# Mutating a minibinder against a HEPN domain protein

The target is a HEPN domain-containing protein from Candidatus Woesearchaeota: MPQARGFLSMAHISLDDLTCVRSPLWQATITYYCCYYSLTAVLVAADIKSEIHQCTLAAMDHAVPYPARTKRSIHSAFRSRINAQYHTRDIGSQSTGPRLALCREVLLESQAILADKHIIAEIRSAIAYM

The starting design is an 81-residue minibinder: SEEDEAEFRKSLSFMARFMRLMASISATNGGDFDNLTPEQQKEKEKLKKEFHANRDELKKMNKKYGIMPEDDFEFMAEFLN

Co-folded model of the target and the binder:
Amino acid sequence: MPQARGFLSMAHISLDDLTCVRSPLWQATITYYCCYYSLTAVLVAADIKSEIHQCTLAAMDHAVPYPARTKRSIHSAFRSRINAQYHTRDIGSQSTGPRLALCREVLLESQAILADKHIIAEIRSAIAYM
Amino acid sequence: SEEDEAEFRKSLSFMARFMRLMASISATNGGDFDNLTPEQQKEKEKLKKEFHANRDELKKMNKKYGIMPEDDFEFMAEFLN
């Protein structure tokens, strides 16, 4: 799936960018994009149309076999991006280490799912019943 | 199609360069978009030319594939206007 490969590449780029950026606001934004691209690669590989971001998290919760802790952390990353975009909250005290760990974990979990066509087929089937 | 895939890859590359520029600005001047370094300004001018030349296709690809949220696309469009 060429689109899935493209999003996976963007996730890798986002992870690289995160290691170089010191701004907490942009670290939150880049963390979001790394998670979003990793997740979107999986959904696209399962032939799930991308519509809007809120549908993406619902599809993840329903069908994507990330560990529950990872799903909670992805939800947190999406919330942190919304806060950064609106500049309504101070996010500067959040630790860089957990952001890097989340991005690496989500990317590795997504790569493992993408390598397993049986998991992809299960995801596709689960979404069909949403 | 091969044409759709090529345009998708071009759109991803463009978006990655924009994101890299934003990260660079945030790292060097705390997000002050009015005081870019000469290198940042040079990249901004390159992206501006490419955006104007490809605006409609970038918008189509973003809507079709969800490369970035629409609010982020609107910010990018205004920044590169």

The site is mostly helical. The binder's first helix lies along target residues from Pro2 to Asp17 and reaches Trp26. A later binder loop and the third helix meet the target's Tyr32, Tyr33, Tyr36, Tyr37, Arg81 and Gln85.

All structures and binding outcomes here are computed rather than measured. Every mutation is in the binder, and each variant is built from and compared with the parent, the best design so far.

## Phe8Met + Tyr65Asn

Following Phe8Met + Tyr65Asn, the binder is predicted to bind less tightly. Phe8, in the first helix, packs against the target's Gln3 and Phe7, whereas methionine keeps only Phe7. In the second helix, Tyr65 rests on target Gln3, which asparagine hardly reaches. Losing either ring could explain the decline.

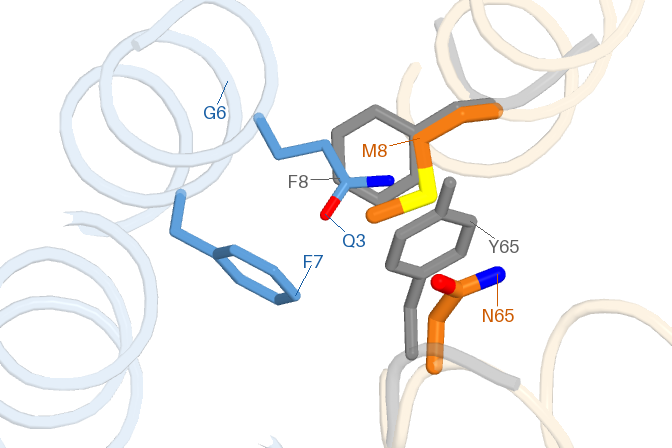
Phe8Met + Tyr65Asn near target Gln3, Gly6 and Phe7, with old side chains gray, new ones orange and target residues blue. Throughout, dashed lines are the polar contacts of just the one model drawn; the discussion ignores those that don't recur across predictions.

## Ala27Ser

Ala27Ser gives a better predicted binder. Ala27, in the first helix, has no stable contact with the target. Serine adds a hydroxyl that hydrogen-bonds to the backbone of target Arg22, probably helping to anchor the helix to this target loop. The variant becomes the parent.

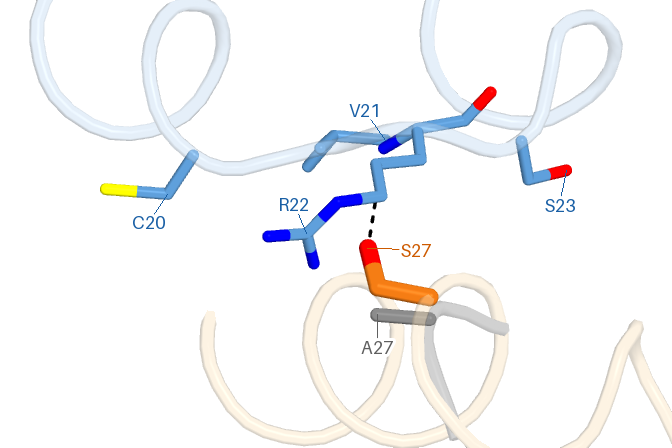
Ala27Ser beside target Cys20, Val21, Arg22 and Ser23.

## Gly66Ser + Phe75Met

Gly66Ser + Phe75Met leaves the binder stronger in the prediction. Loop position 66 makes the same backbone hydrogen bond to target Tyr36 with either residue. In the third helix, neither Phe75 nor Met75 touches the target consistently. The contacts do not explain the gain, and neither mutation can be credited alone. Both are carried forward.

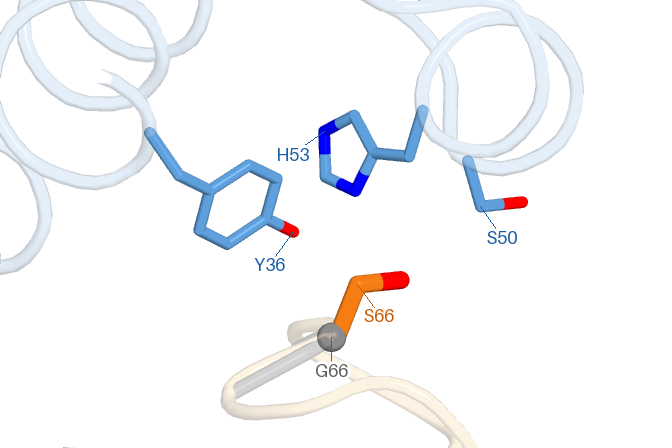
Gly66Ser with target Tyr36, Ser50 and His53.

## Met19Leu

The Met19Leu variant, set against the parent, is predicted to bind about equally well. Met19, in the first helix, packs against the target's Trp26 and Tyr33. Leucine retains only Tyr33, but its hydrophobic bulk apparently suffices. The parent stays.

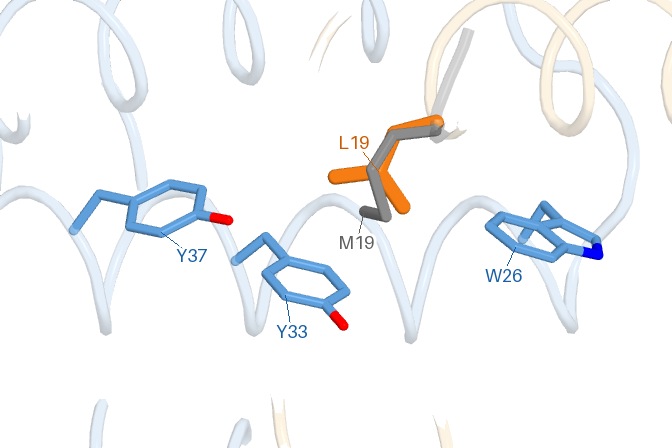
Met19Leu among target Trp26, Tyr33 and Tyr37.

## Ser26Ala

Following Ser26Ala, the binder is expected to bind about as tightly as the parent. Both serine and alanine pack against target Trp26 from the first helix, suggesting that the hydroxyl is dispensable. The mutation is not kept.

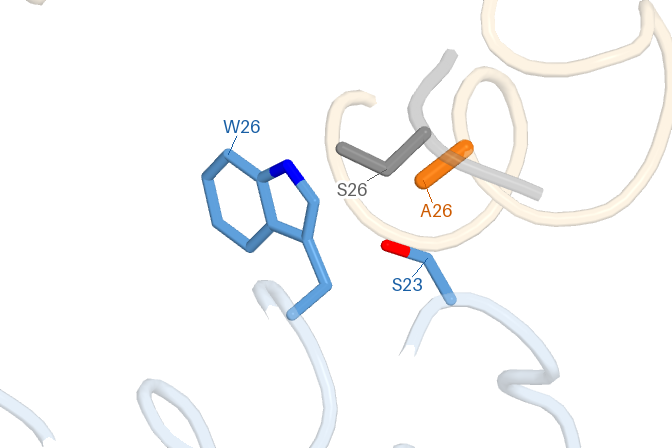
Ser26Ala next to target Ser23 and Trp26.

## Phe8Glu

Phe8Glu gives a much worse predicted binder. Glutamate still touches target Gln3 but loses target Phe7, and the binder's Ser27 loses its hydrogen bond to target Arg22. A charged carboxylate is probably a poor substitute for a ring that covers an aromatic neighbor.

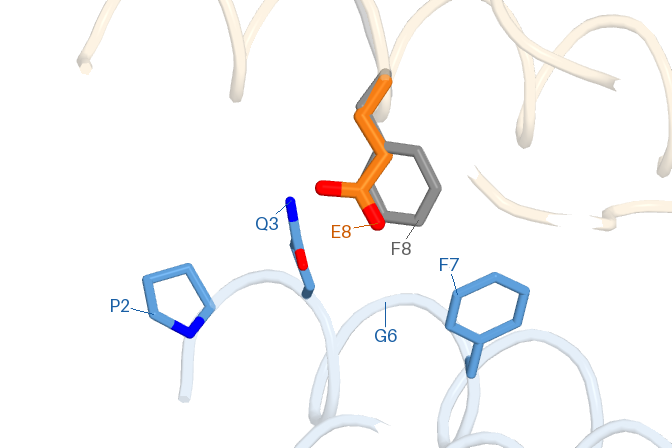
Phe8Glu near target Pro2, Gln3, Gly6 and Phe7.

## Asp72Asn

Asp72Asn leaves the binder much weaker in the prediction. Asp72, in the third helix, hydrogen-bonds to target Tyr33 and forms a salt bridge with target Arg81. Asparagine keeps the hydrogen bond and adds one to target Gln85, but cannot form the salt bridge. Since the two side chains are similar in size, the missing charge is the likely cause.

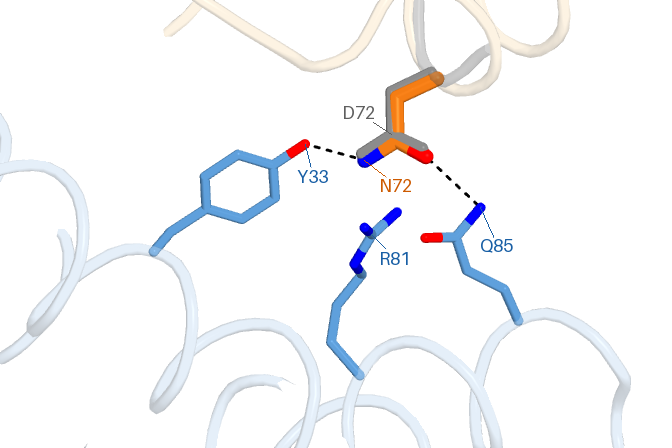
Asp72Asn with target Tyr33, Arg81 and Gln85.

## Asp4Ser

The Asp4Ser variant is predicted to be roughly equivalent to the parent. Asp4, early in the first helix, only grazes target Gln3, and serine makes no lasting contact. This peripheral position seems to contribute little, and the parent is retained.

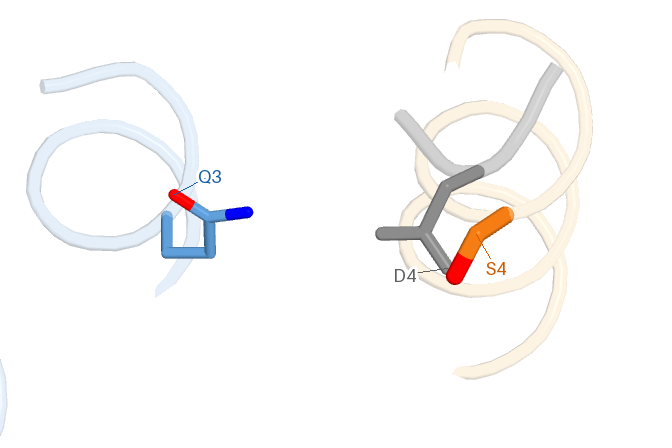
Asp4Ser beside target Gln3.

## Arg20Met

Following Arg20Met, the binder is expected to bind less tightly. Arg20 extends from the first helix to form a salt bridge with target Asp17. Methionine is long but neutral and scarcely touches that residue, so the lost charge pairing probably accounts for the decline.

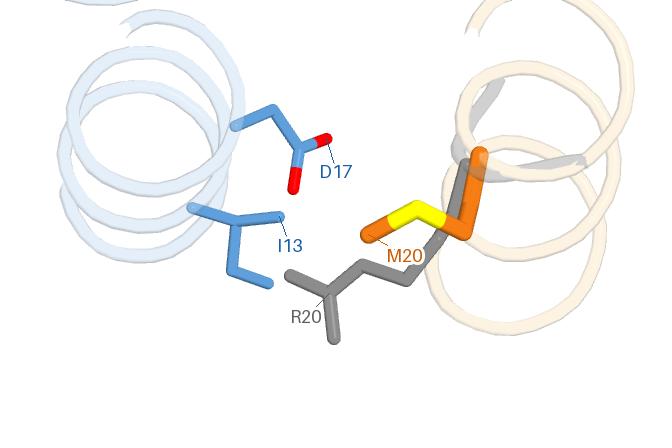
Arg20Met near target Ile13 and Asp17.

## Phe8Met + Met22Thr

Phe8Met + Met22Thr gives a much worse predicted binder. Met8 now keeps target Gln3 but loses target Phe7. In the first helix, Thr22 packs against target Trp26 as Met22 does, while the binder's Ser27 switches from the backbone of target Arg22 to that of Cys20. The missing ring is a plausible cause, though β-branched threonine also suits helices poorly.

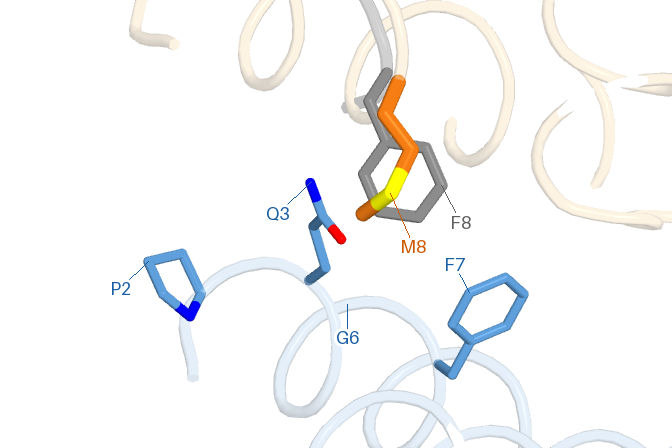
Phe8Met with target Pro2, Gln3, Gly6 and Phe7.

## Glu5Val + Phe8Tyr

Glu5Val + Phe8Tyr leaves the binder much weaker in the prediction. Valine gives up the packing of Glu5 against target Pro2. Tyrosine preserves both contacts of Phe8 and adds a hydrogen bond to the backbone of target Gln3. An extra hydrogen bond thus guarantees nothing, although the pair cannot show which mutation is responsible.

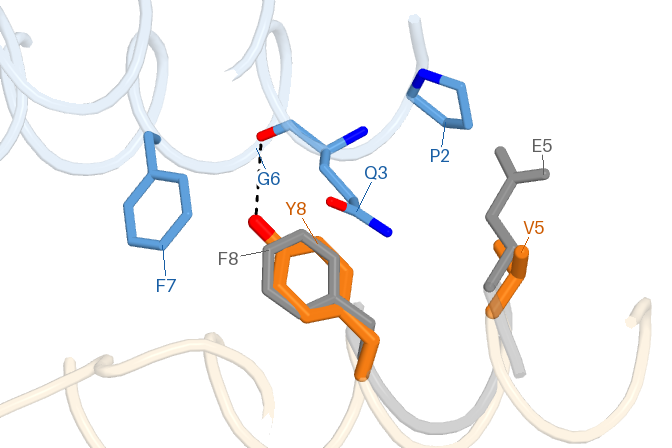
Glu5Val + Phe8Tyr near target Pro2, Gln3, Gly6 and Phe7.

## Ser26Gly

The Ser26Gly variant, set against the parent, is a weaker predicted binder. Glycine loses the packing against target Trp26 and only brushes target Ser23. Because alanine is tolerated here, the β-carbon appears to matter, either for touching the ring or for steadying the helix.

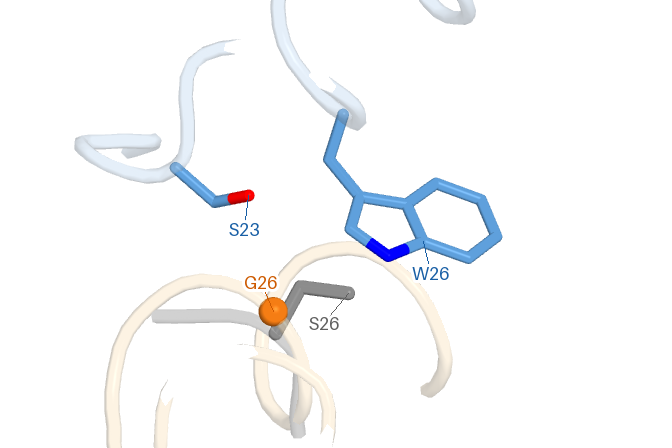
Ser26Gly next to target Ser23 and Trp26.

## Pro69Leu

Following Pro69Leu, the binder is predicted to bind more tightly. Pro69, in the loop before the third helix, packs against the target's Tyr32, Tyr33 and Arg81. Leucine keeps Tyr32 and Arg81 and replaces the Tyr33 packing with a backbone hydrogen bond. Unlike proline, it has a backbone NH to donate, which may explain the gain. Elsewhere, the binder's Asp72 gains packing against target Tyr33, and its Ser27 bonds to the backbone of target Cys20. This variant becomes the parent.

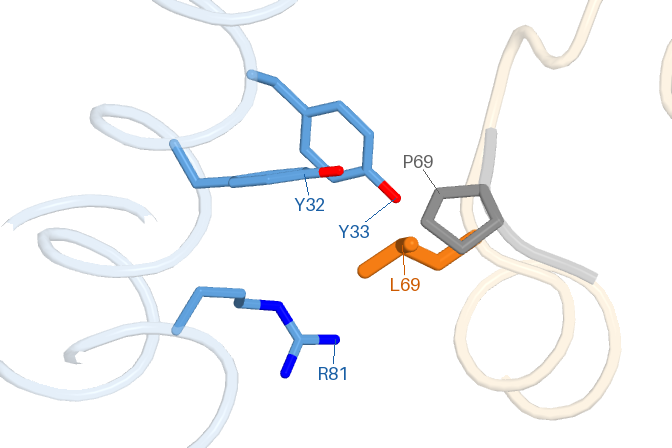
Pro69Leu among target Tyr32, Tyr33 and Arg81.

## Met19Phe

Met19Phe brings essentially no change in predicted binding. Phenylalanine packs against the target's Trp26 and Tyr33 just as methionine does. Together with the leucine result, this suggests that several large hydrophobic side chains fit. The parent keeps Met19.

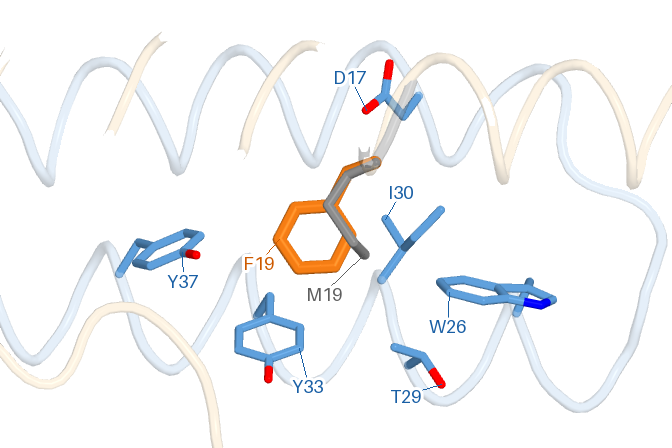
Met19Phe with target Asp17, Trp26, Thr29, Ile30, Tyr33 and Tyr37.

## Asp72Asn with Leu69 in place

Asp72Asn leaves this parent, too, a much weaker predicted binder. Asparagine retains both the hydrogen bond and the packing with target Tyr33. Only the salt bridge to target Arg81 disappears, which strengthens the inference that the charge matters.

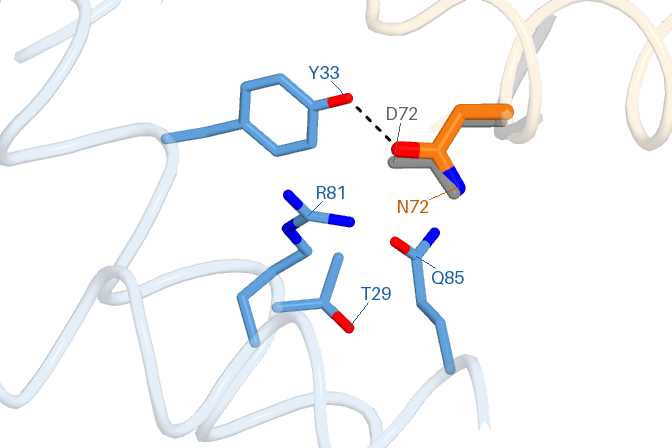
Asp72Asn near target Thr29, Tyr33, Arg81 and Gln85.

## Phe33Arg + Met68Ala

The Phe33Arg + Met68Ala variant is predicted to bind about as well as the parent. Both positions lie in binder loops. Phe33 only skims target Trp26, and arginine makes no stable contact. Met68 has little contact with target Tyr33 in this parent, while alanine packs against it. Neither large side chain seems essential, and the parent stays.

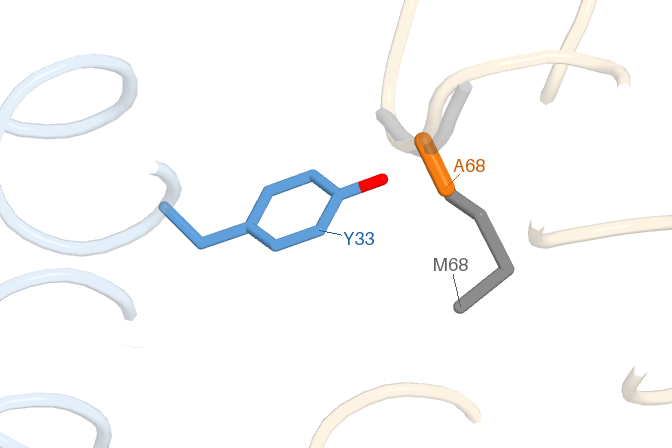
Met68Ala beside target Tyr33.

## Ala16Gln + Met19Val

Following Ala16Gln + Met19Val, the binder is expected to bind far less tightly. In the first helix, Gln16 packs against the target's Met10 and Ile13, as Ala16 does. Val19 loses target Trp26 and Tyr33 and merely grazes target Asp17. Valine may be too short to reach the rings, but a larger, polar residue at 16 could also be costly.

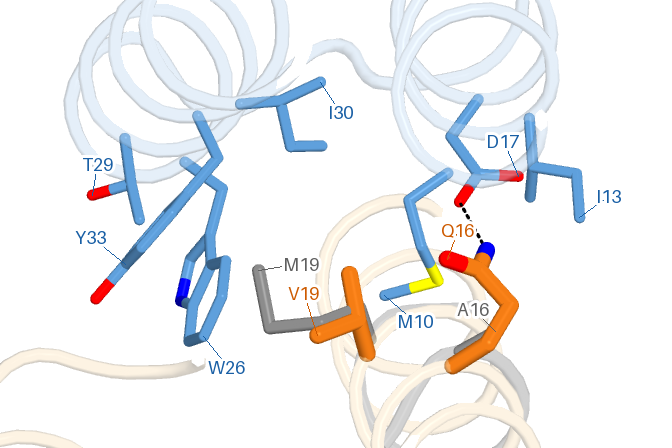
Ala16Gln + Met19Val with target Met10, Ile13, Asp17, Trp26, Thr29, Ile30 and Tyr33.

## Met22Ala + Phe33Tyr

Met22Ala + Phe33Tyr brings little change in predicted binding. Ala22 still packs against target Trp26, and the binder's position 33 stays at the edge of that ring with either side chain. Position 22 apparently needs little bulk, so size alone is unlikely to explain the earlier result with threonine. Neither mutation is kept.

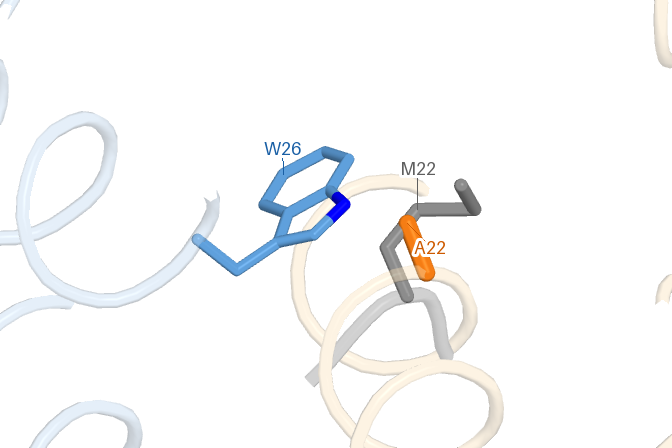
Met22Ala beside target Trp26.

## The resulting design

The best design carries Ala27Ser + Gly66Ser + Pro69Leu + Phe75Met: SEEDEAEFRKSLSFMARFMRLMASISSTNGGDFDNLTPEQQKEKEKLKKEFHANRDELKKMNKKYSIMLEDDFEMMAEFLN

It is predicted to bind much more tightly than the starting design, and its interface is modelled with confidence. In this complex, the binder's Ser27 bonds to the backbone of target Cys20, and its Met75 packs against target Trp26.

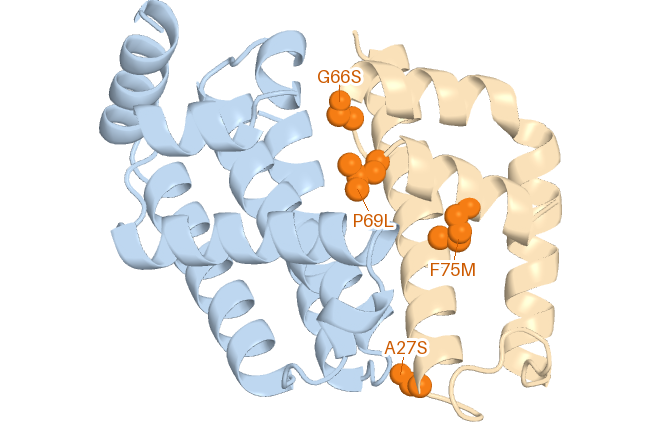
The final complex, with the target pale blue, the binder pale orange and side chains that differ from the start as orange spheres.

## What this target wants from a binder

The predictions favor two charge pairs: binder Asp72 with target Arg81, and binder Arg20 with target Asp17. Neutral replacements weaken predicted binding at both, especially at 72.

Along the binder's first helix, they favor phenylalanine at 8 against target Gln3 and Phe7, and a large hydrophobic residue at 19 beside target Tyr33. Serine or alanine suits position 26 against target Trp26, and serine at 27 reaches the backbone of the target's nearby loop. In the binder's later loop, leucine is preferred to proline at 69, combining packing with a backbone hydrogen bond to target Tyr33. Ser66 and Met75 are supported only as a pair, while binder positions 4, 33 and 68 appear tolerant.

The predictions argue against glutamate at 8 and glycine at 26. Methionine or tyrosine at 8, valine at 5 or 19, glutamine at 16, threonine at 22 and asparagine at 65 also warrant caution, although each is seen only alongside a second mutation.